# Mutating a nanobody against a Butyrivibrio sporulation protein

The target was a sporulation protein from Butyrivibrio, possibly a single domain of it: MKEFSPIITIHGNKELYIENFKKIYELRNELVKIMTDESIVNIKGNNLYVEYMNDSDIKIIGNLSEVKLSEV

The starting nanobody, numbered sequentially rather than by an antibody scheme, was: EVQLQASGGGLVQAGGSLRLSCAASRSISSALSSGWYRQAPGKQRELVASIFSNGGLFYPDSVKGRFAISRDNAENTVYLQMNSLKPEDTAVYYCNTVYPGEGPFWGQGTQVTVSS

All structures and binding outcomes here are computed predictions, not laboratory measurements.

## The CDR3 and CDR2 loops

The first trial made Pro100Arg in the binder's CDR3, and predicted affinity rose. Proline had only grazed target Ile24 and Tyr25. Arginine lay against Tyr25, hydrogen-bonded to its backbone and formed a salt bridge with target Glu26, suggesting that a long, positive side chain suited this spot. The variant became the parent, the best design so far and the basis for further mutation.

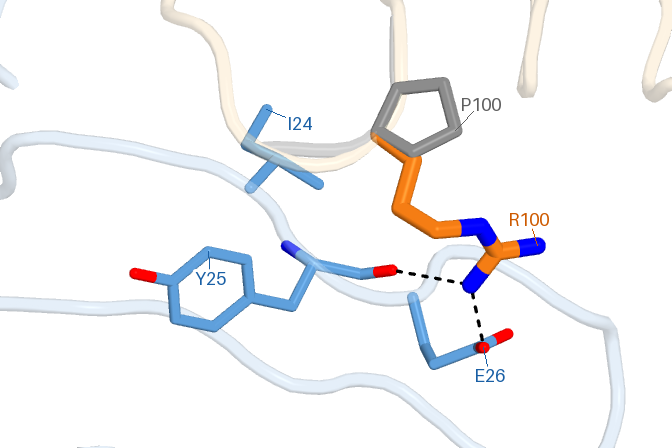
Pro100Arg, with the old side chain gray, the new one orange, and target Ile24, Tyr25 and Glu26 blue. Each close-up shows one of several predicted models, with close polar atoms joined by dashes; a bond that most other predictions lack is treated as absent in the text.

The verdict on Val98Gly, also in CDR3, was sharply reduced predicted binding. Valine had rested against target Ile24 and Leu27, whereas the variant could not be placed reliably on the target. Removing the side chain probably took away important hydrophobic support.

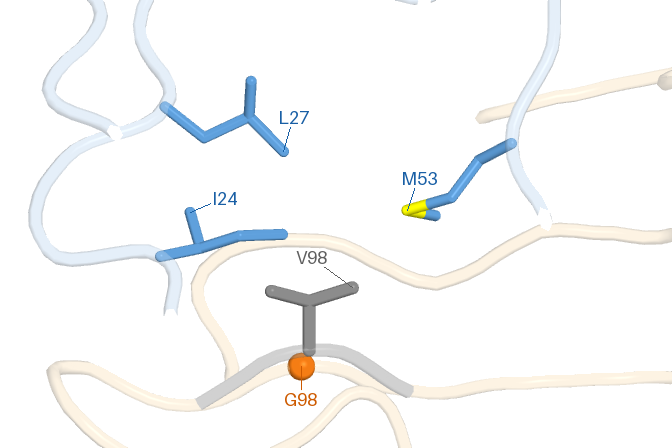
Val98Gly laid onto the parent's pose, with target Ile24, Leu27 and Met53.

The Asn54Asp variant, altered in CDR2, was predicted to engage the target more strongly and became the parent. Asparagine had made no steady contact, and aspartate sat near the like charge of target Glu30, which does not explain a gain. Shifts elsewhere may have contributed: binder Leu32 reached target Tyr25, binder Phe52 reached target Arg28, and binder Tyr37 hydrogen-bonded to the target's Val50 backbone, although some CDR3 contacts were lost.

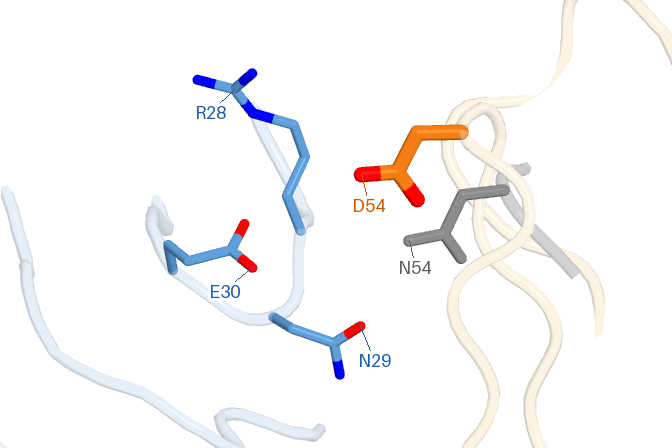
Asn54Asp beside target Arg28, Asn29 and Glu30.

When CDR3 took on Tyr99Asn, the result was a loss of predicted binding. Both residues merely brushed target Ile24, so the contacts left the loss unexplained.

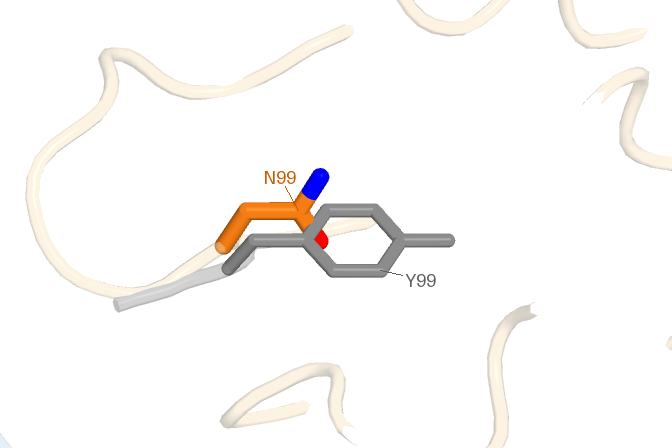
Tyr99Asn, with no target residue near enough to draw.

## CDR1 and CDR3 around target Ile24 and Met53

With Leu32Tyr in CDR1, modelled binding deteriorated greatly. Leucine had fitted against target Ile24, Tyr25 and Glu26, but no trustworthy arrangement of the complex emerged with tyrosine. Its rigid ring may have been too bulky to lie along this strand.

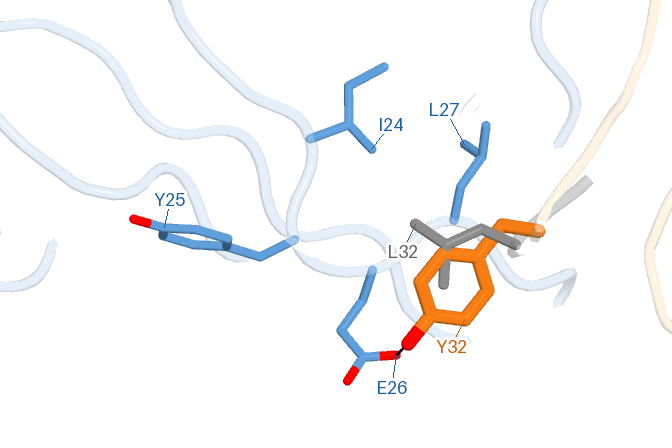
Leu32Tyr with target Ile24, Tyr25, Glu26 and Leu27.

Next came Pro104Leu in CDR3, which lowered predicted affinity. Leucine kept proline's contact with target Met53 and added target Phe21, while binder Tyr37 traded its hydrogen bond for contact with Met53. Proline's restraint on the loop may have been worth more than the extra packing.

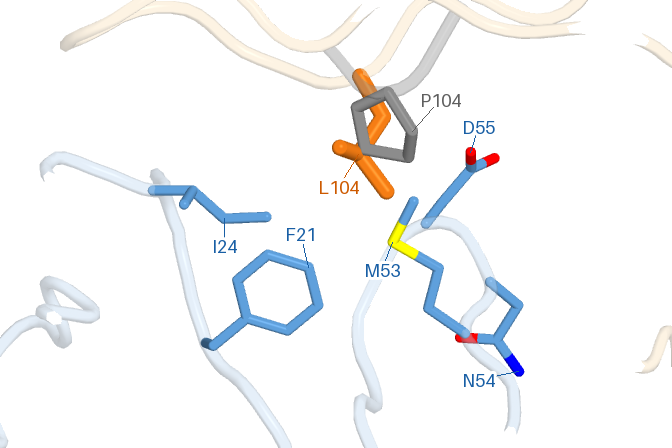
Pro104Leu among target Phe21, Ile24, Met53, Asn54 and Asp55.

For Gly101Ile in CDR3, the computed verdict was far weaker binding. Glycine's backbone hydrogen bond to target Ile24 survived, and isoleucine added contacts with target Lys23 and Tyr25, but binder Leu32 lost touch with Tyr25. The loop may have needed a backbone shape that glycine adopts easily and a beta-branched residue resists.

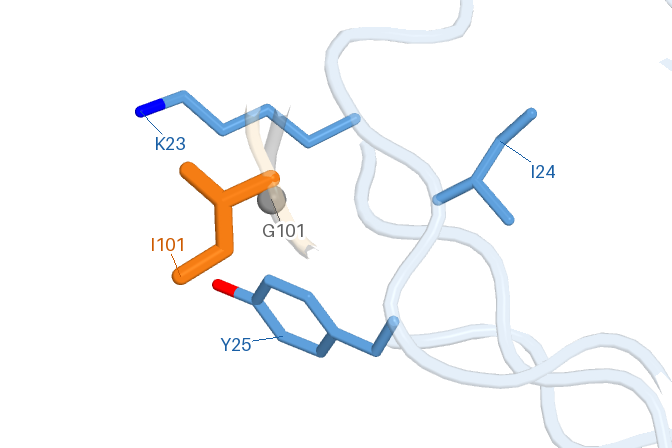
Gly101Ile beside target Lys23, Ile24 and Tyr25.

The Gly101Met variant was predicted to bind less strongly than the parent, though the drop was smaller than with isoleucine. It too kept the backbone bond and cost binder Leu32 its Tyr25 contact, while touching target Lys23, Tyr25 and Met35. An unbranched chain was perhaps easier to accommodate, but glycine stayed.

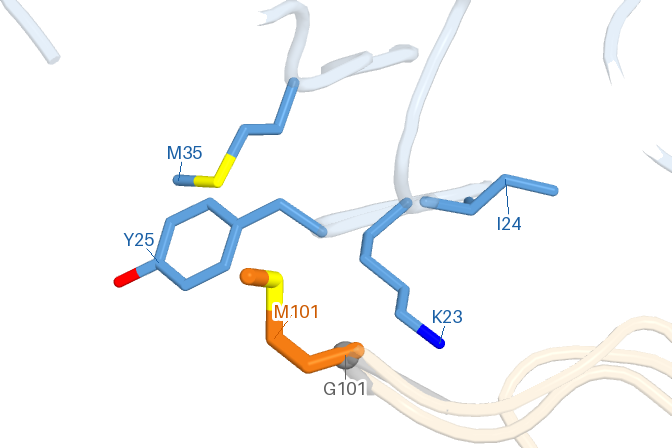
Gly101Met with target Lys23, Ile24, Tyr25 and Met35.

Giving CDR1 the Leu32Met mutation resulted in a loss of predicted binding. Methionine retained leucine's partners and also reached target Leu27. Other contacts came and went, with binder Tyr37 losing its hydrogen bond and binder Val98 parting from target Met53. The flexible chain may have fitted less snugly despite its greater reach.

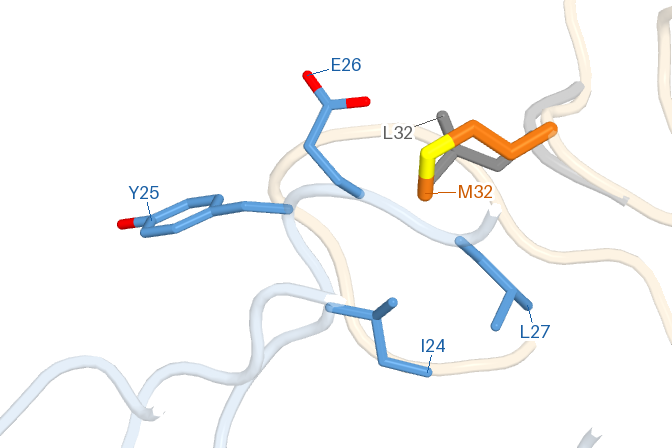
Leu32Met along target Ile24, Tyr25, Glu26 and Leu27.

With Leu32Glu, computed binding deteriorated relative to the parent. Leucine's packing against the strand disappeared, and the new carboxylate lay close to target Glu26. Lost hydrophobic contact and charge repulsion probably both contributed.

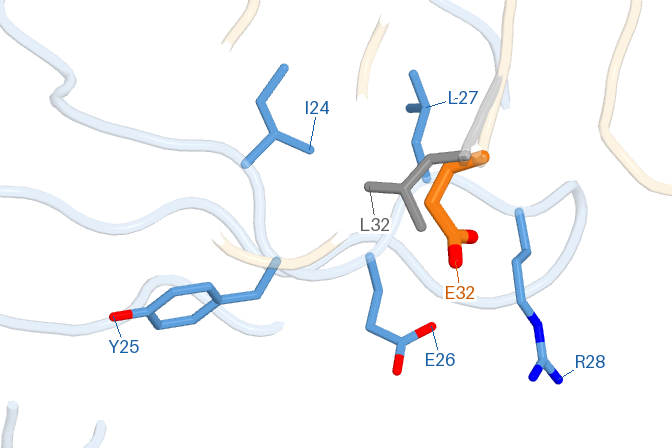
Leu32Glu beside the target strand from Ile24 to Arg28.

The next trial, Asn96Ile at the base of CDR3, lowered predicted affinity. Isoleucine, like asparagine, scarcely reached target Met53, and binder Val98 lost its own contact with that methionine. The added hydrophobicity apparently bought nothing and may have unsettled a neighbor.

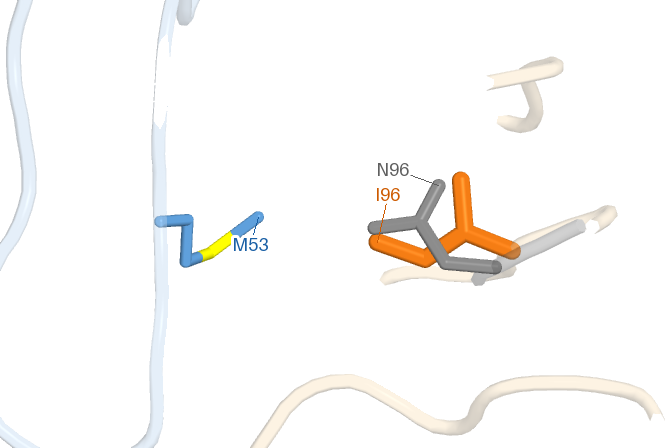
Asn96Ile near target Met53.

## CDR2 and CDR1 around target Leu27 and Tyr49

The verdict on Asp54Tyr in CDR2 was essentially unchanged predicted binding, so aspartate stayed. Tyrosine removed the like-charge pairing with target Glu30 and leaned on target Arg28 and Asn29. Contacts elsewhere shifted both ways, and some that had arrived with aspartate vanished, so gains and losses may have cancelled.

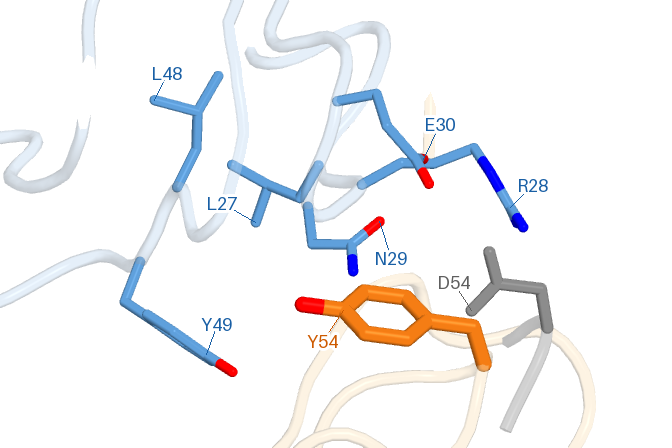
Asp54Tyr with target Leu27 to Glu30, Leu48 and Tyr49.

The Leu32Ser variant of CDR1 was modelled as engaging the target less strongly than the parent did. Serine replaced leucine's packing with hydrogen bonds to target Glu26 and the backbone of target Leu27. Among other shifts, binder Arg100 lost its bond to the target's Tyr25 backbone. The new polar contacts apparently could not make up for leucine's fit.

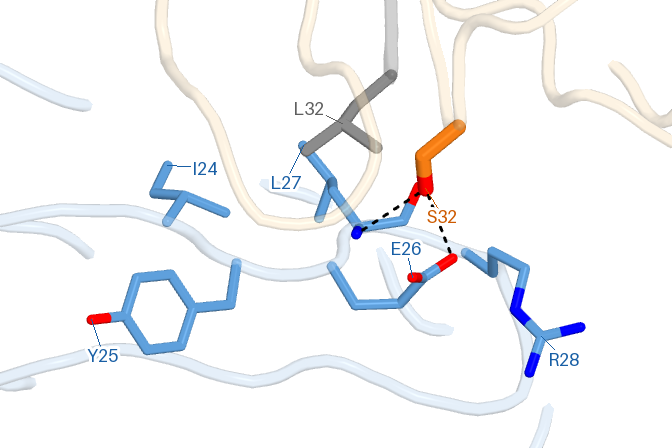
Leu32Ser beside target residues Ile24 to Arg28.

When CDR2 took on Phe58Tyr, the result was improved predicted binding, and the mutation was carried forward. The ring stayed against target Tyr49 and now also met target Ile61. Binder Glu102 and Pro104 regained contacts with target Ile24 and Phe21, respectively, while binder Tyr37 and Leu47 gave up others. No hydrogen bond to the target appeared for the new hydroxyl, so better seating was a plausible cause.

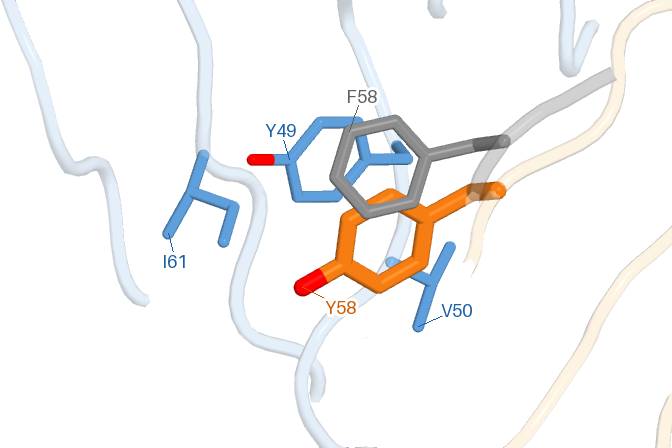
Phe58Tyr with target Tyr49, Val50 and Ile61.

With Ser33Tyr in CDR1, computed binding improved greatly, giving a new parent. Serine had hardly reached target Leu27, whereas tyrosine pressed against Leu27, Val50 and Met53, and binder Phe52 gained contact with target Leu48. The ring probably covered a hydrophobic patch between target strands that serine was too small to fill.

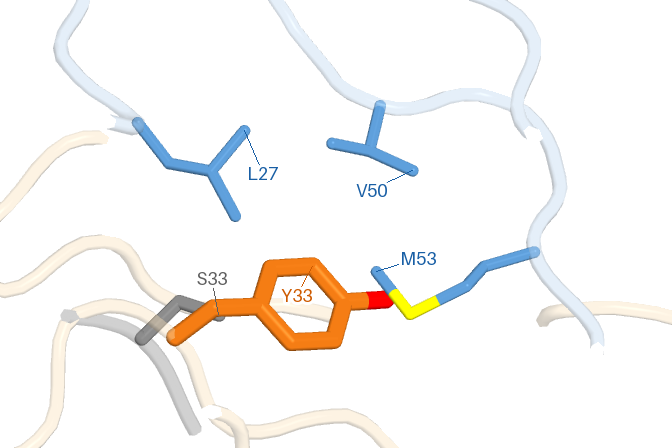
Ser33Tyr with target Leu27, Val50 and Met53.

Then came Tyr33Phe, which neither raised nor lowered predicted affinity appreciably. Phenylalanine touched the same target residues, suggesting that the ring mattered and the hydroxyl was dispensable. The parent kept tyrosine.

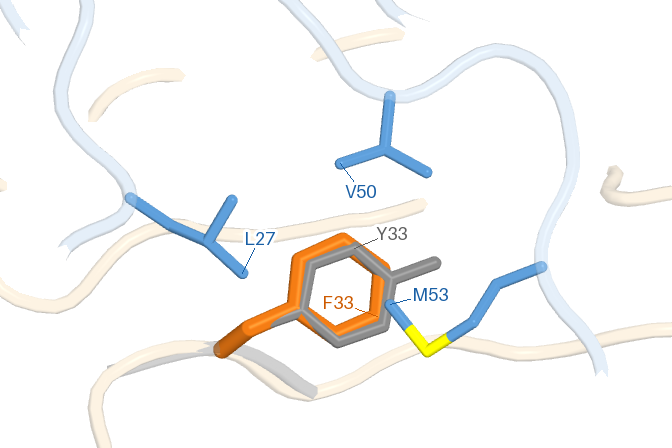
Tyr33Phe with target Leu27, Val50 and Met53.

The verdict on Leu57Phe in CDR2 was reduced predicted binding. Either side chain only skimmed target Tyr49, and the contacts offered no explanation.

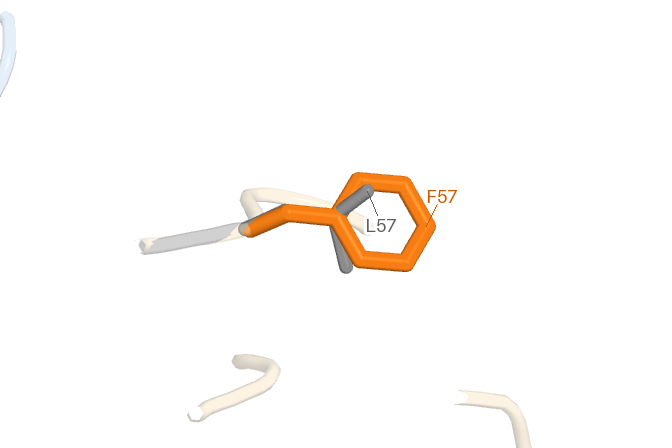
Leu57Phe, with no target residue close enough to be shown.

## The interface as a whole

The best design combined Ser33Tyr, Asn54Asp, Phe58Tyr and Pro100Arg. It was predicted to bind far better than the starting nanobody, with a confidently modelled interface.

Its sequence was: EVQLQASGGGLVQAGGSLRLSCAASRSISSALYSGWYRQAPGKQRELVASIFSDGGLYYPDSVKGRFAISRDNAENTVYLQMNSLKPEDTAVYYCNTVYRGEGPFWGQGTQVTVSS

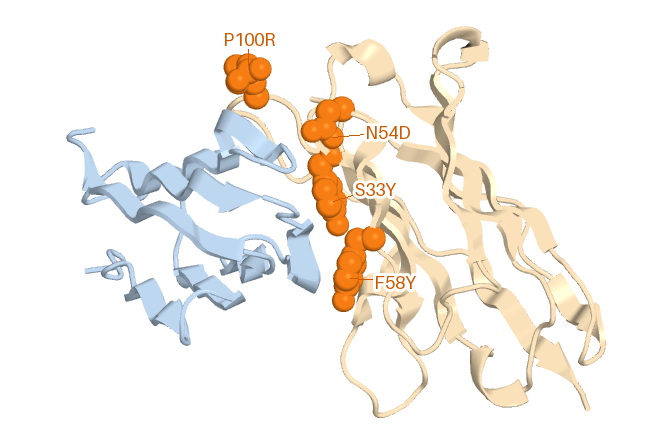
The final complex, with the target pale blue, the binder pale orange and the side chains that differ from the start as orange spheres.

The predictions favored an aromatic ring at binder position 33, over target Leu27, Val50 and Met53, and tyrosine at 58, against target Tyr49 and Ile61. Along the target's Ile24 to Glu26 stretch, they favored binder Arg100 for its reach and charge, Leu32 and Val98 for compact hydrophobic packing, and Gly101 where the backbones met. Binder Pro104 covered target Phe21 and Met53, while position 54 accepted aspartate or tyrosine about equally. Binder Leu47, Phe52 and Trp106 also formed part of the interface but were never varied.

The changes to avoid most, by these predictions, were tyrosine at binder position 32, glycine at 98 and isoleucine at 101. Every other replacement tried at 32, 101 and 104 also fell short, even when it added contacts, as did those at Leu57, Asn96 and Tyr99, which hardly met the target at all.